The target is a bacterial transposase: MAFEERVQILSEAEQDELYGPPAFTSADQRFFFSLNDKELAIAKSLRHRGQRYMLVVLLGYFKAKPVVLNPGFHQIKQDLKYVYQTVLPGPGCRPFNLTPKENERIYQRVFQLCNYQR

The starting binder is a nanobody, numbered sequentially along its chain: EVQLVESGGGVVQPGRSLRLSCAASGFTLEYHRMHWVRQAPGKGLEWIGYIYVGSETDYNPSLKSLVTISRDDSTNTLYLQMNSLRAEDTAIYYCAKEALYDSDDDEPVRLDYWGKGTLVTVSS

The predicted pose of the binder on its target:
């Protein structure tokens, strides 16, 4: 066996299970992506449409499990679709990934909305 | 009804400090980017800066060392602190609310509500 040992720490499925976003059902989407007036105003203050949707998604994930995530577009595209069809009605967005700085800025808003402080 | 009312203007001597206030009603000031803008006599509008949720601020680089924007959420009031005032700081000072963004993408920044302004005159 021409075995070059490639240490794959985790498979893609195992990585998704440990580090990926929650697997939301339709009921989870209705529950965790609902916005109050403050949350809605702060989401709509973001000037870029994709970031408005991403704030709602990441806020909902944080409400379900208080862990900071930076998921790829493909991992969350169904939850993004729910958001732009139901929560912030609009035309959707092209695929994108948040830079680390963009992710940090969104989470600053998430922490404030959840009154999460360490 | 959204309203913004500036106050605290007047005549001040060069080198002094002045704090302007902007009382907001009809919306929760904290949830919106709130801007200060000024207009000197015979000049165009000059952006001073904004404050946003979590006390996030940004300033016109040419004014950054001279001004501080703050707010009091319990009174729904926006402030502009100006230090080391000079004659060129003579202007009408406005507070303005940035619009909320809807389904459109890449919209230009819009300031949808403005106060009437308060006059600051820096004179010896």
């Amino acid at each position: 066996m021409a075995f070059e040992e490639r240490v794959q720490i985790l498979s893609e499925a195992e990585q998704d299970e440990l580090y990926g976003p929650p697997a939301f059902t339709s009921a989870d989407q209705r529950f965790f992506f609902s916005l109050n007036d403050k949350e809605l105003a702060i989401a709509k203050s973001l000037r870029h449409r994709g970031q408005r949707y991403m704030l709602v998604v990441l806020l909902g994930y944080f409400k379900a499990k208080p862990v900071v995530l930076n998921p790829g577009f493909h991992q969350i595209k169904q939850d993004l679709k729910y958001v732009y069809q139901t929560v912030l009605p609009g035309p959707g967005c092209r695929p994108f990934n948040l830079t680390p700085k963009e992710n940090e800025r969104i989470y600053q808003r998430v922490f404030q909305l959840c009154n999460y402080q360490r | 009804e959204v309203q913004l009312v500036e106050s605290g203007g007047g005549v001040v001597q060069p080198g002094r400090s002045l704090r302007l206030s902007c009382a907001a009603s009809g919306f929760t000031l904290e949830y919106h980017r709130m801007h200060w803008v000024r207009q000197a006599p015979g000049k165009g509008l000059e952006w001073i800066g904004y404050i946003y949720v979590g006390s996030e601020t940004d300033y016109n680089p040419s004014l950054k060392s001279l001004v501080t924007i703050s707010r009091d959420d319990s009174t729904n009031t926006l402030y502009l602190q100006m230090n080391s005032l000079r004659a060129e700081d003579t202007a009408i000072y406005y507070c303005a609310k940035e619009a909320l963004y809807d389904s459109d993408d890449d919209e230009p920044v819009r300031l949808d509500y403005w106060g009437k302004g308060t006059l600051v005159t820096v004179s010896s």

All structures here are computed rather than measured, as is every verdict on whether a mutation strengthens, weakens or preserves binding.

## Position 101

With phenylalanine in place of Tyr101 in CDR3, does the binder become less sticky toward the target? No, it is predicted to be about equally sticky.

Either residue hydrogen-bonds to target Lys44 backbone to backbone, which needs no hydroxyl. The ring keeps target Ser45 and Arg47, trading Arg52 for Lys44 and Leu46, while binder Glu98 loses its salt bridge to target Arg47. Only predicted gains are carried forward, so the starting sequence remains the working design.

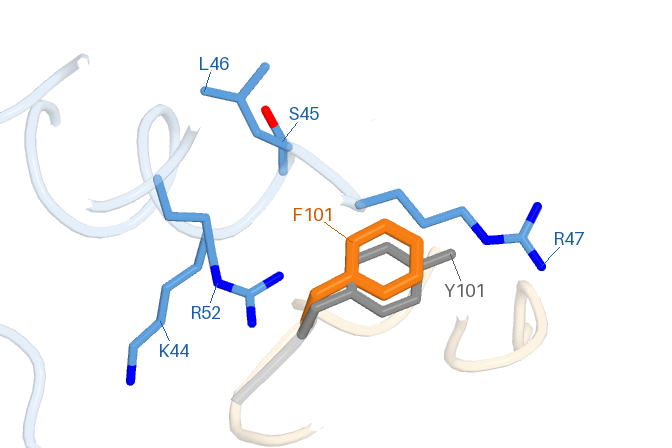
Phenylalanine (orange) replaces Tyr101 (gray) beside target Lys44, Arg47 and Arg52 (blue). Only one of the repeated predictions is pictured each time, with dashes for its possible hydrogen bonds; the text follows the consensus of the predictions, so the two can differ.

## Positions 54 and 103

With isoleucine in place of Gly54 in CDR2 and methionine in place of Ser103 in CDR3, would the binder hold on more firmly? No, far less firmly, the prediction says.

The original backbones hydrogen-bond to target Gln112 and Arg49, respectively. Larger side chains may crowd these close approaches, but this design cannot be placed reliably, and neither mutation can be singled out.

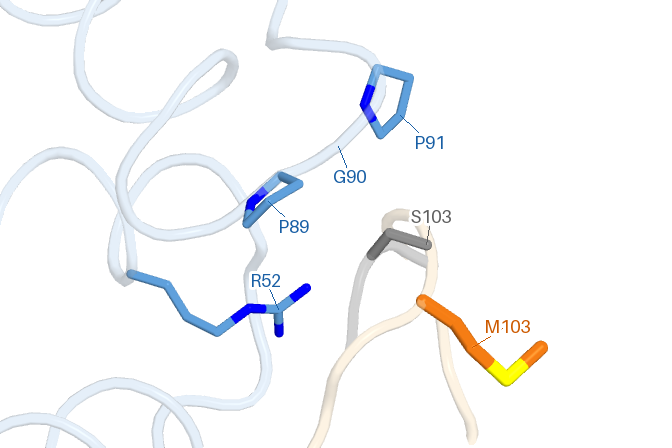
Methionine replaces Ser103, overlaid on the earlier pose near target Arg52 and Pro91.

## Positions 98 and 106

Do alanine in place of Glu98 and tyrosine in place of Asp106, both in CDR3, weaken the interaction? Yes, they greatly weaken the predicted interaction.

In the working design, Glu98 pairs with target Arg47 and Asp106 hydrogen-bonds to target His48. Removing two acids beside a basic loop is plausibly costly, though no trustworthy structure shows what follows.

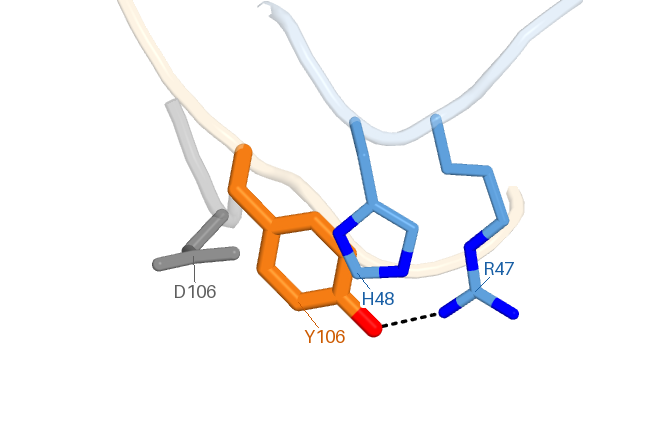
Tyrosine replaces Asp106 beside target Arg47 and His48.

## Positions 52 and 104

Could phenylalanine in place of Tyr52 in CDR2, with glycine in place of Asp104 in CDR3, weaken the interaction? Unlikely; they are predicted to strengthen it.

Without its hydroxyl, the ring gives up a hydrogen bond to target Ser45 but adds contact with target Ile42 and Leu46, suitably nonpolar partners. Glycine keeps the backbone hydrogen bond to target Arg52 and may let the loop turn more easily. Either mutation could supply the gain, and both enter the working design.

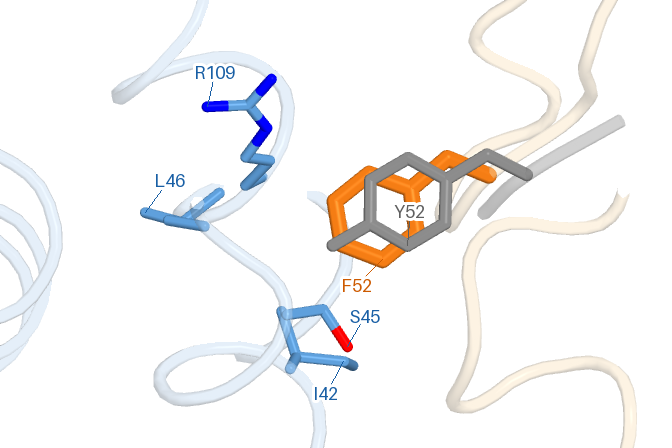
Phenylalanine replaces Tyr52 among target Ile42, Ser45, Leu46 and Arg109.

## Position 103

Would isoleucine in place of Ser103 make binding weaker than in the working design, or stronger? Weaker, by prediction.

Isoleucine rests against target Pro91, but the backbone hydrogen bond to target Arg49 disappears, and binder Phe52 leaves target Ile42. The new nonpolar contact apparently fails to repay those losses.

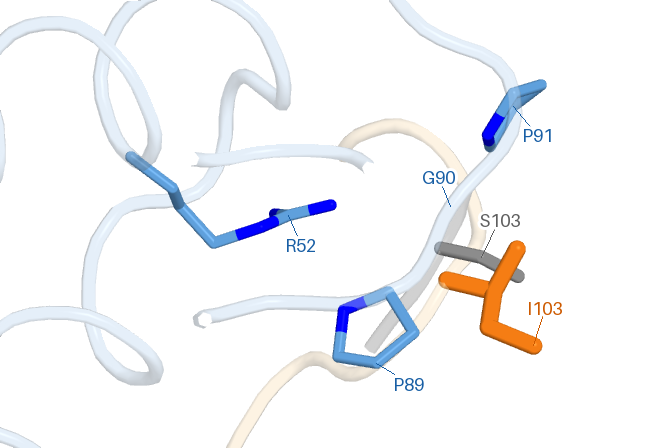
Isoleucine replaces Ser103 near target Arg52 and Pro91.

## Positions 103 and 109

What is the likely effect of glutamate in place of both Ser103 and Val109 in CDR3? A large loss in predicted binding.

The glutamates form salt bridges with target Arg52 and Arg47, respectively. However, binder Gly104 and Asp106 lose their hydrogen bonds to target Arg52 and His48. Complementary charge seems a poor bargain when it disturbs the loop's fit.

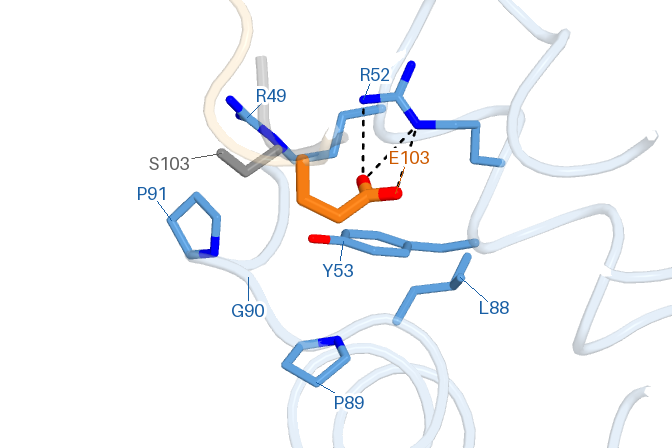
Glutamate replaces Ser103 near target Arg49, Arg52 and Pro89.

## Position 56

With tryptophan in place of Glu56 in CDR2, does the binder become less sticky? No, it is predicted to become stickier.

A salt bridge to target Arg109 gives way to packing against target Arg105, Gln108 and Arg109. Long side chains like these offer a broad ring plenty of surface, which may be worth more than an exposed charge pair. The backbones of binder Asp106 and Glu107 also gain hydrogen bonds to target Arg47. Trp56 joins the working design.

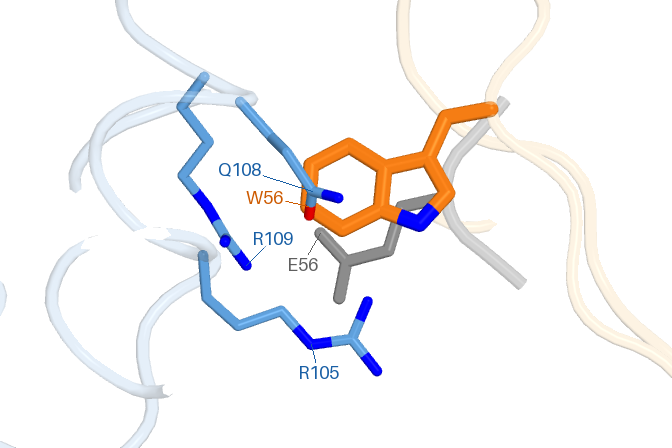
Tryptophan replaces Glu56 beside target Arg105, Gln108 and Arg109.

## Positions 98 and 104

Given aspartate in place of Glu98 and glutamine in place of Gly104, would the binder grip more firmly? No, its computed grip is far weaker.

Glu98 now only grazes target Arg47, while the Gly104 backbone bonds to target Arg52. Glutamine may restrict a turn that glycine permits, but with two mutations and no dependable pose, that is conjecture.

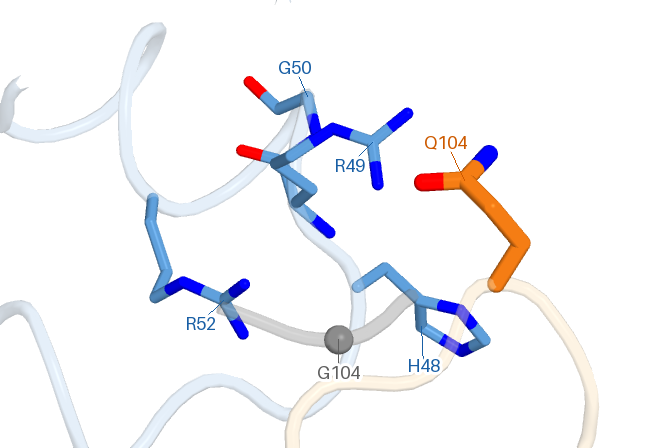
Glutamine replaces Gly104, overlaid on the earlier pose near target Arg49 and Arg52.

## Positions 31 and 108

Do serine in place of Tyr31 in CDR1 and leucine in place of Pro108 in CDR3 weaken the interaction? Yes, the modelled interaction weakens sharply.

Tyr31 covers target Lys38 and Ala41, which little serine could hardly do. Pro108 merely brushes target Arg47, yet its rigid ring may shape the loop. The new complex is too uncertain to test either idea.

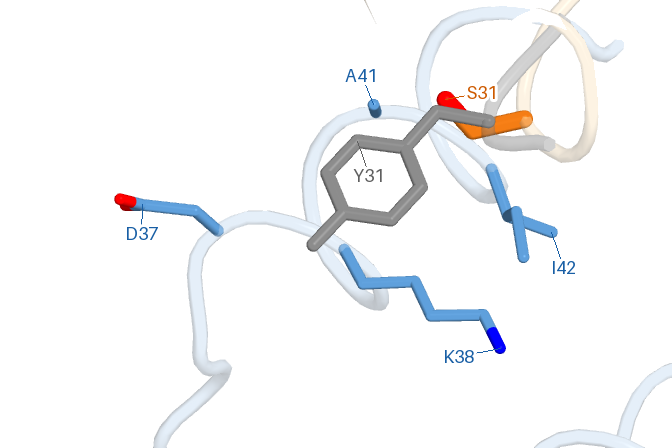
Serine replaces Tyr31 near target Lys38 and Ala41.

## Positions 101 and 108

Could isoleucine in place of Tyr101, with leucine in place of Pro108, weaken the interaction? Yes, it is expected to weaken greatly.

No reliable pose emerges. Branched isoleucine may fit poorly where the flat ring lies against target Ser45 and Arg47. Leu108 is also suspect, since both designs containing it fare badly, but it is never tested alone.

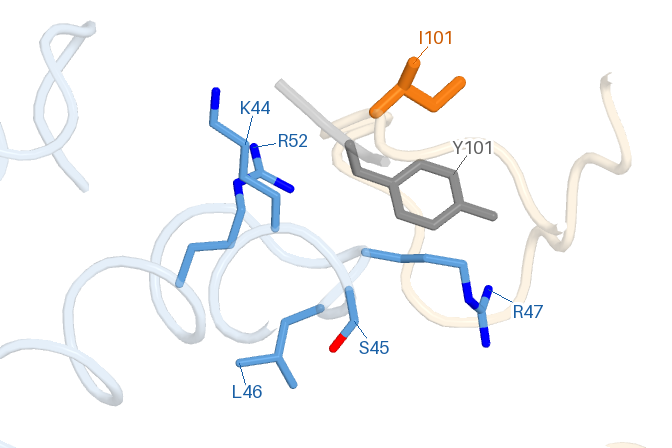
Isoleucine replaces Tyr101, overlaid on the earlier pose near target Ser45 and Arg47.

## Positions 33 and 104

Would proline in place of Arg33 in CDR1, with alanine in place of Gly104, give weaker binding or stronger? Much weaker, according to the prediction.

Binder Arg33 hydrogen-bonds to the backbone of target Ser45, despite sitting near the similarly charged target Arg109. Proline cannot donate that bond, and alanine might strain the turn beside target Arg52. Without a credible structure, the cause stays open.

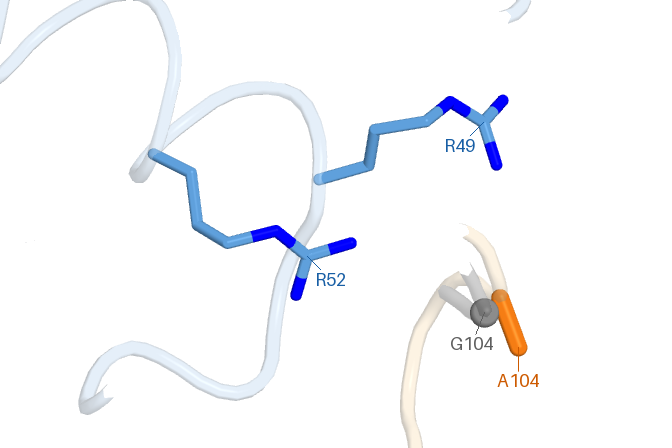
Alanine replaces Gly104 near target Arg49 and Arg52.

## Position 100

What is the likely effect of phenylalanine in place of Leu100 in CDR3? A loss in predicted binding.

Both side chains touch target Ala41 and Lys44, so the local contacts do not explain it. Farther along, binder Glu107 loses a backbone hydrogen bond with target Arg47, suggesting that the larger ring nudges the loop.

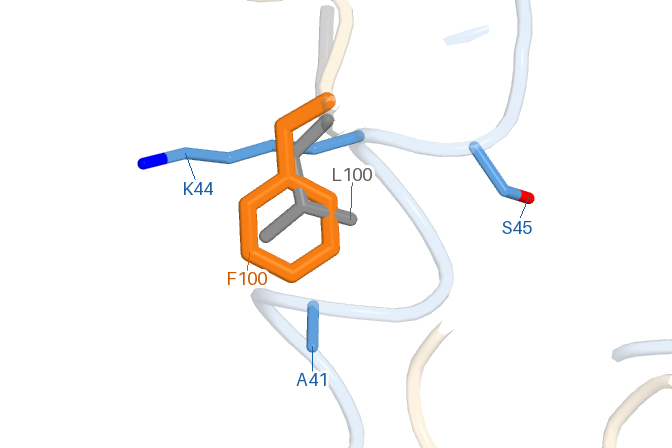
Phenylalanine replaces Leu100 beside target Ala41 and Lys44.

## Positions 52 and 104 again

With threonine in place of Phe52 and aspartate in place of Gly104, does the binder become less sticky? Yes, far less sticky in the prediction.

Threonine is probably too small to span target Ile42, Ser45 and Arg109 as the ring does. Aspartate simply restores the starting residue, which points suspicion toward threonine, although the new contacts cannot be established.

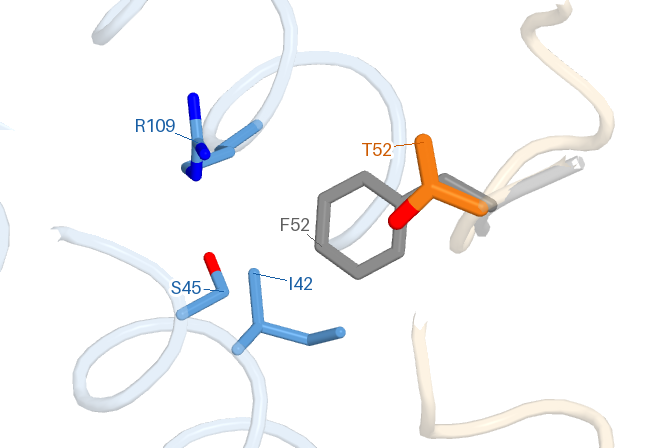
Threonine replaces Phe52, overlaid on the earlier pose near target Ile42, Ser45 and Arg109.

## Positions 53 and 101

With isoleucine in place of Val53 in CDR2 and phenylalanine in place of Tyr101, would the binder hold on more firmly? Yes, its predicted hold is firmer.

Isoleucine, one carbon larger, keeps target Ile42 and Gln112 and also reaches Lys38 and Leu113. Phenylalanine adds packing against target Lys44, Leu46 and Arg52, though a few other CDR3 contacts lapse. Phe101 alone is neutral in the starting sequence, so Ile53 may matter more, but the background has since changed. Both join the working design.

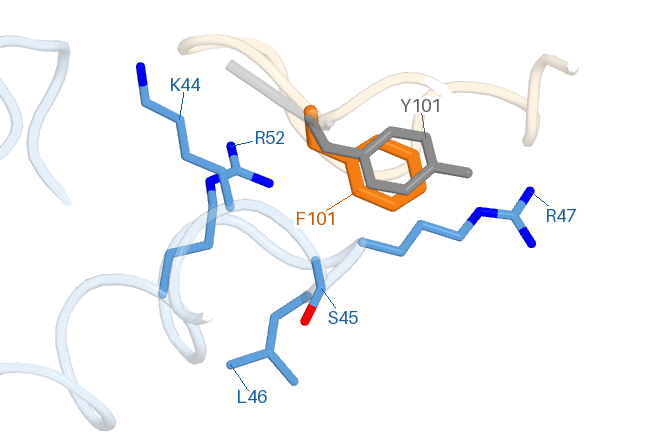
Phenylalanine replaces Tyr101 among target Lys44, Leu46 and Arg52.

## Position 105

Does glutamate in place of Asp105 in CDR3 weaken the interaction? Yes, the computed interaction weakens greatly.

Aspartate lies against target Arg49 and hydrogen-bonds to its backbone. Glutamate instead bonds through its own backbone to target Arg52, while binder Asp102, Ser103 and Asp106 lose backbone hydrogen bonds. The charge is unchanged, so the extra length probably pulls the loop out of alignment.

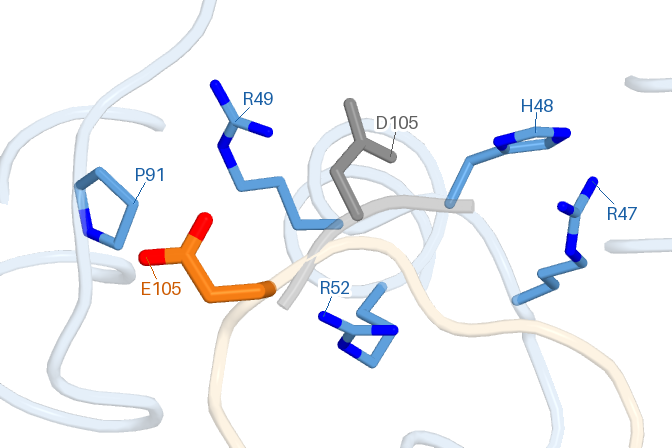
Glutamate replaces Asp105 near target Arg49 and Arg52.

## Positions 52 and 103

Could glutamate in place of Phe52, with glycine in place of Ser103, weaken the interaction? Yes, a severe weakening is predicted.

Glutamate forms salt bridges with target Arg105 and Arg109, but the ring's packing is gone, and binder Trp56 comes off that same Arg109. Glycine's backbone bonds to target Arg52 instead of Arg49. Once more, added charge pairs seem unable to compensate for a disturbed fit.

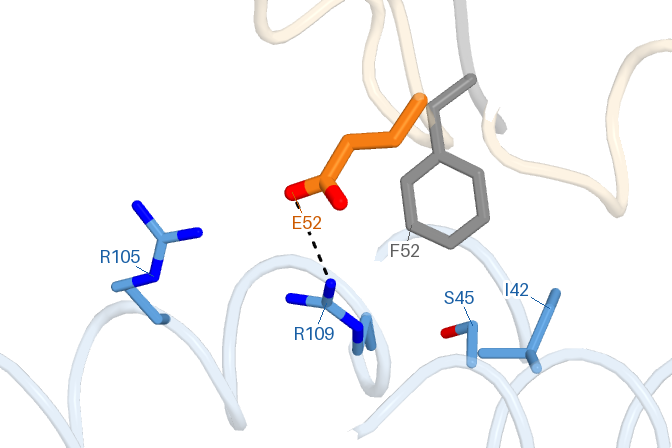
Glutamate replaces Phe52 near target Ile42, Arg105 and Arg109.

## Position 100 again

Would a design with serine in place of Leu100 bind more weakly or more strongly? Far more weakly, as modelled.

Leucine nestles against target Ala41 and Lys44, whereas serine scarcely reaches the lysine. A small polar group presumably leaves this patch of helix uncovered.

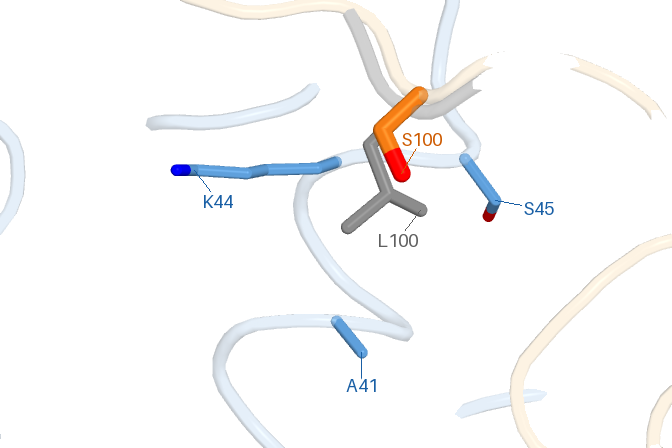
Serine replaces Leu100 near target Ala41 and Lys44.

## An isomer at position 100

What is the likely effect of isoleucine in place of Leu100? A large drop in predicted binding.

Isoleucine matches leucine in size but branches nearer the backbone, which may keep it from settling against target Ala41 and Lys44. No convincing pose confirms this, though all three replacements suggest that shape matters here.

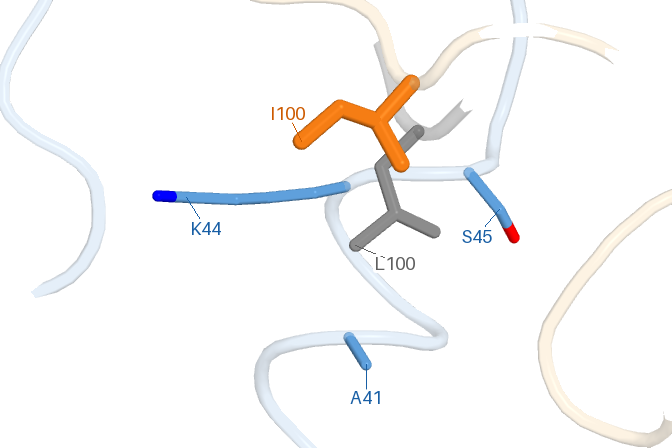
Isoleucine replaces Leu100 near target Ala41, Lys44 and Ser45.

## What the target wants

The best design overall is: EVQLVESGGGVVQPGRSLRLSCAASGFTLEYHRMHWVRQAPGKGLEWIGYIFIGSWTDYNPSLKSLVTISRDDSTNTLYLQMNSLRAEDTAIYYCAKEALFDSGDDEPVRLDYWGKGTLVTVSS

It carries Phe52, Ile53, Trp56, Phe101 and Gly104, is predicted to bind far better than the start, and has a confidently modelled interface.

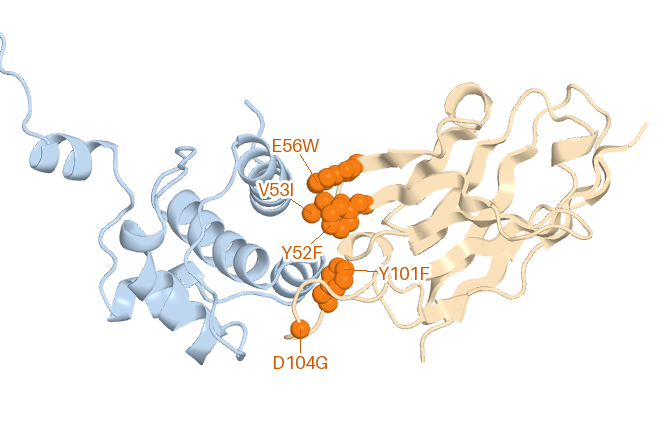
The final complex shows the target in pale blue, the binder in pale orange and the mutated side chains as orange spheres.

Against the target's helices, the predictions favor aromatic and nonpolar binder residues: phenylalanine at 52, isoleucine at 53, tryptophan at 56 and specifically leucine at 100. They also favor keeping binder Tyr31, Arg33, Glu98, Pro108 and a ring at 101, although that evidence comes from paired mutations.

Along target residues 47 to 52, they favor a CDR3 that preserves its backbone hydrogen bonds, with Asp102, compact Ser103 and Gly104, and the short acids Asp105 and Asp106.

They argue against enlarging the side chains at binder positions 103 to 105, removing the ring at 52, or adding acids merely because the target is rich in arginine. On this surface, close packing and a well-aligned loop appear to count for more than extra salt bridges.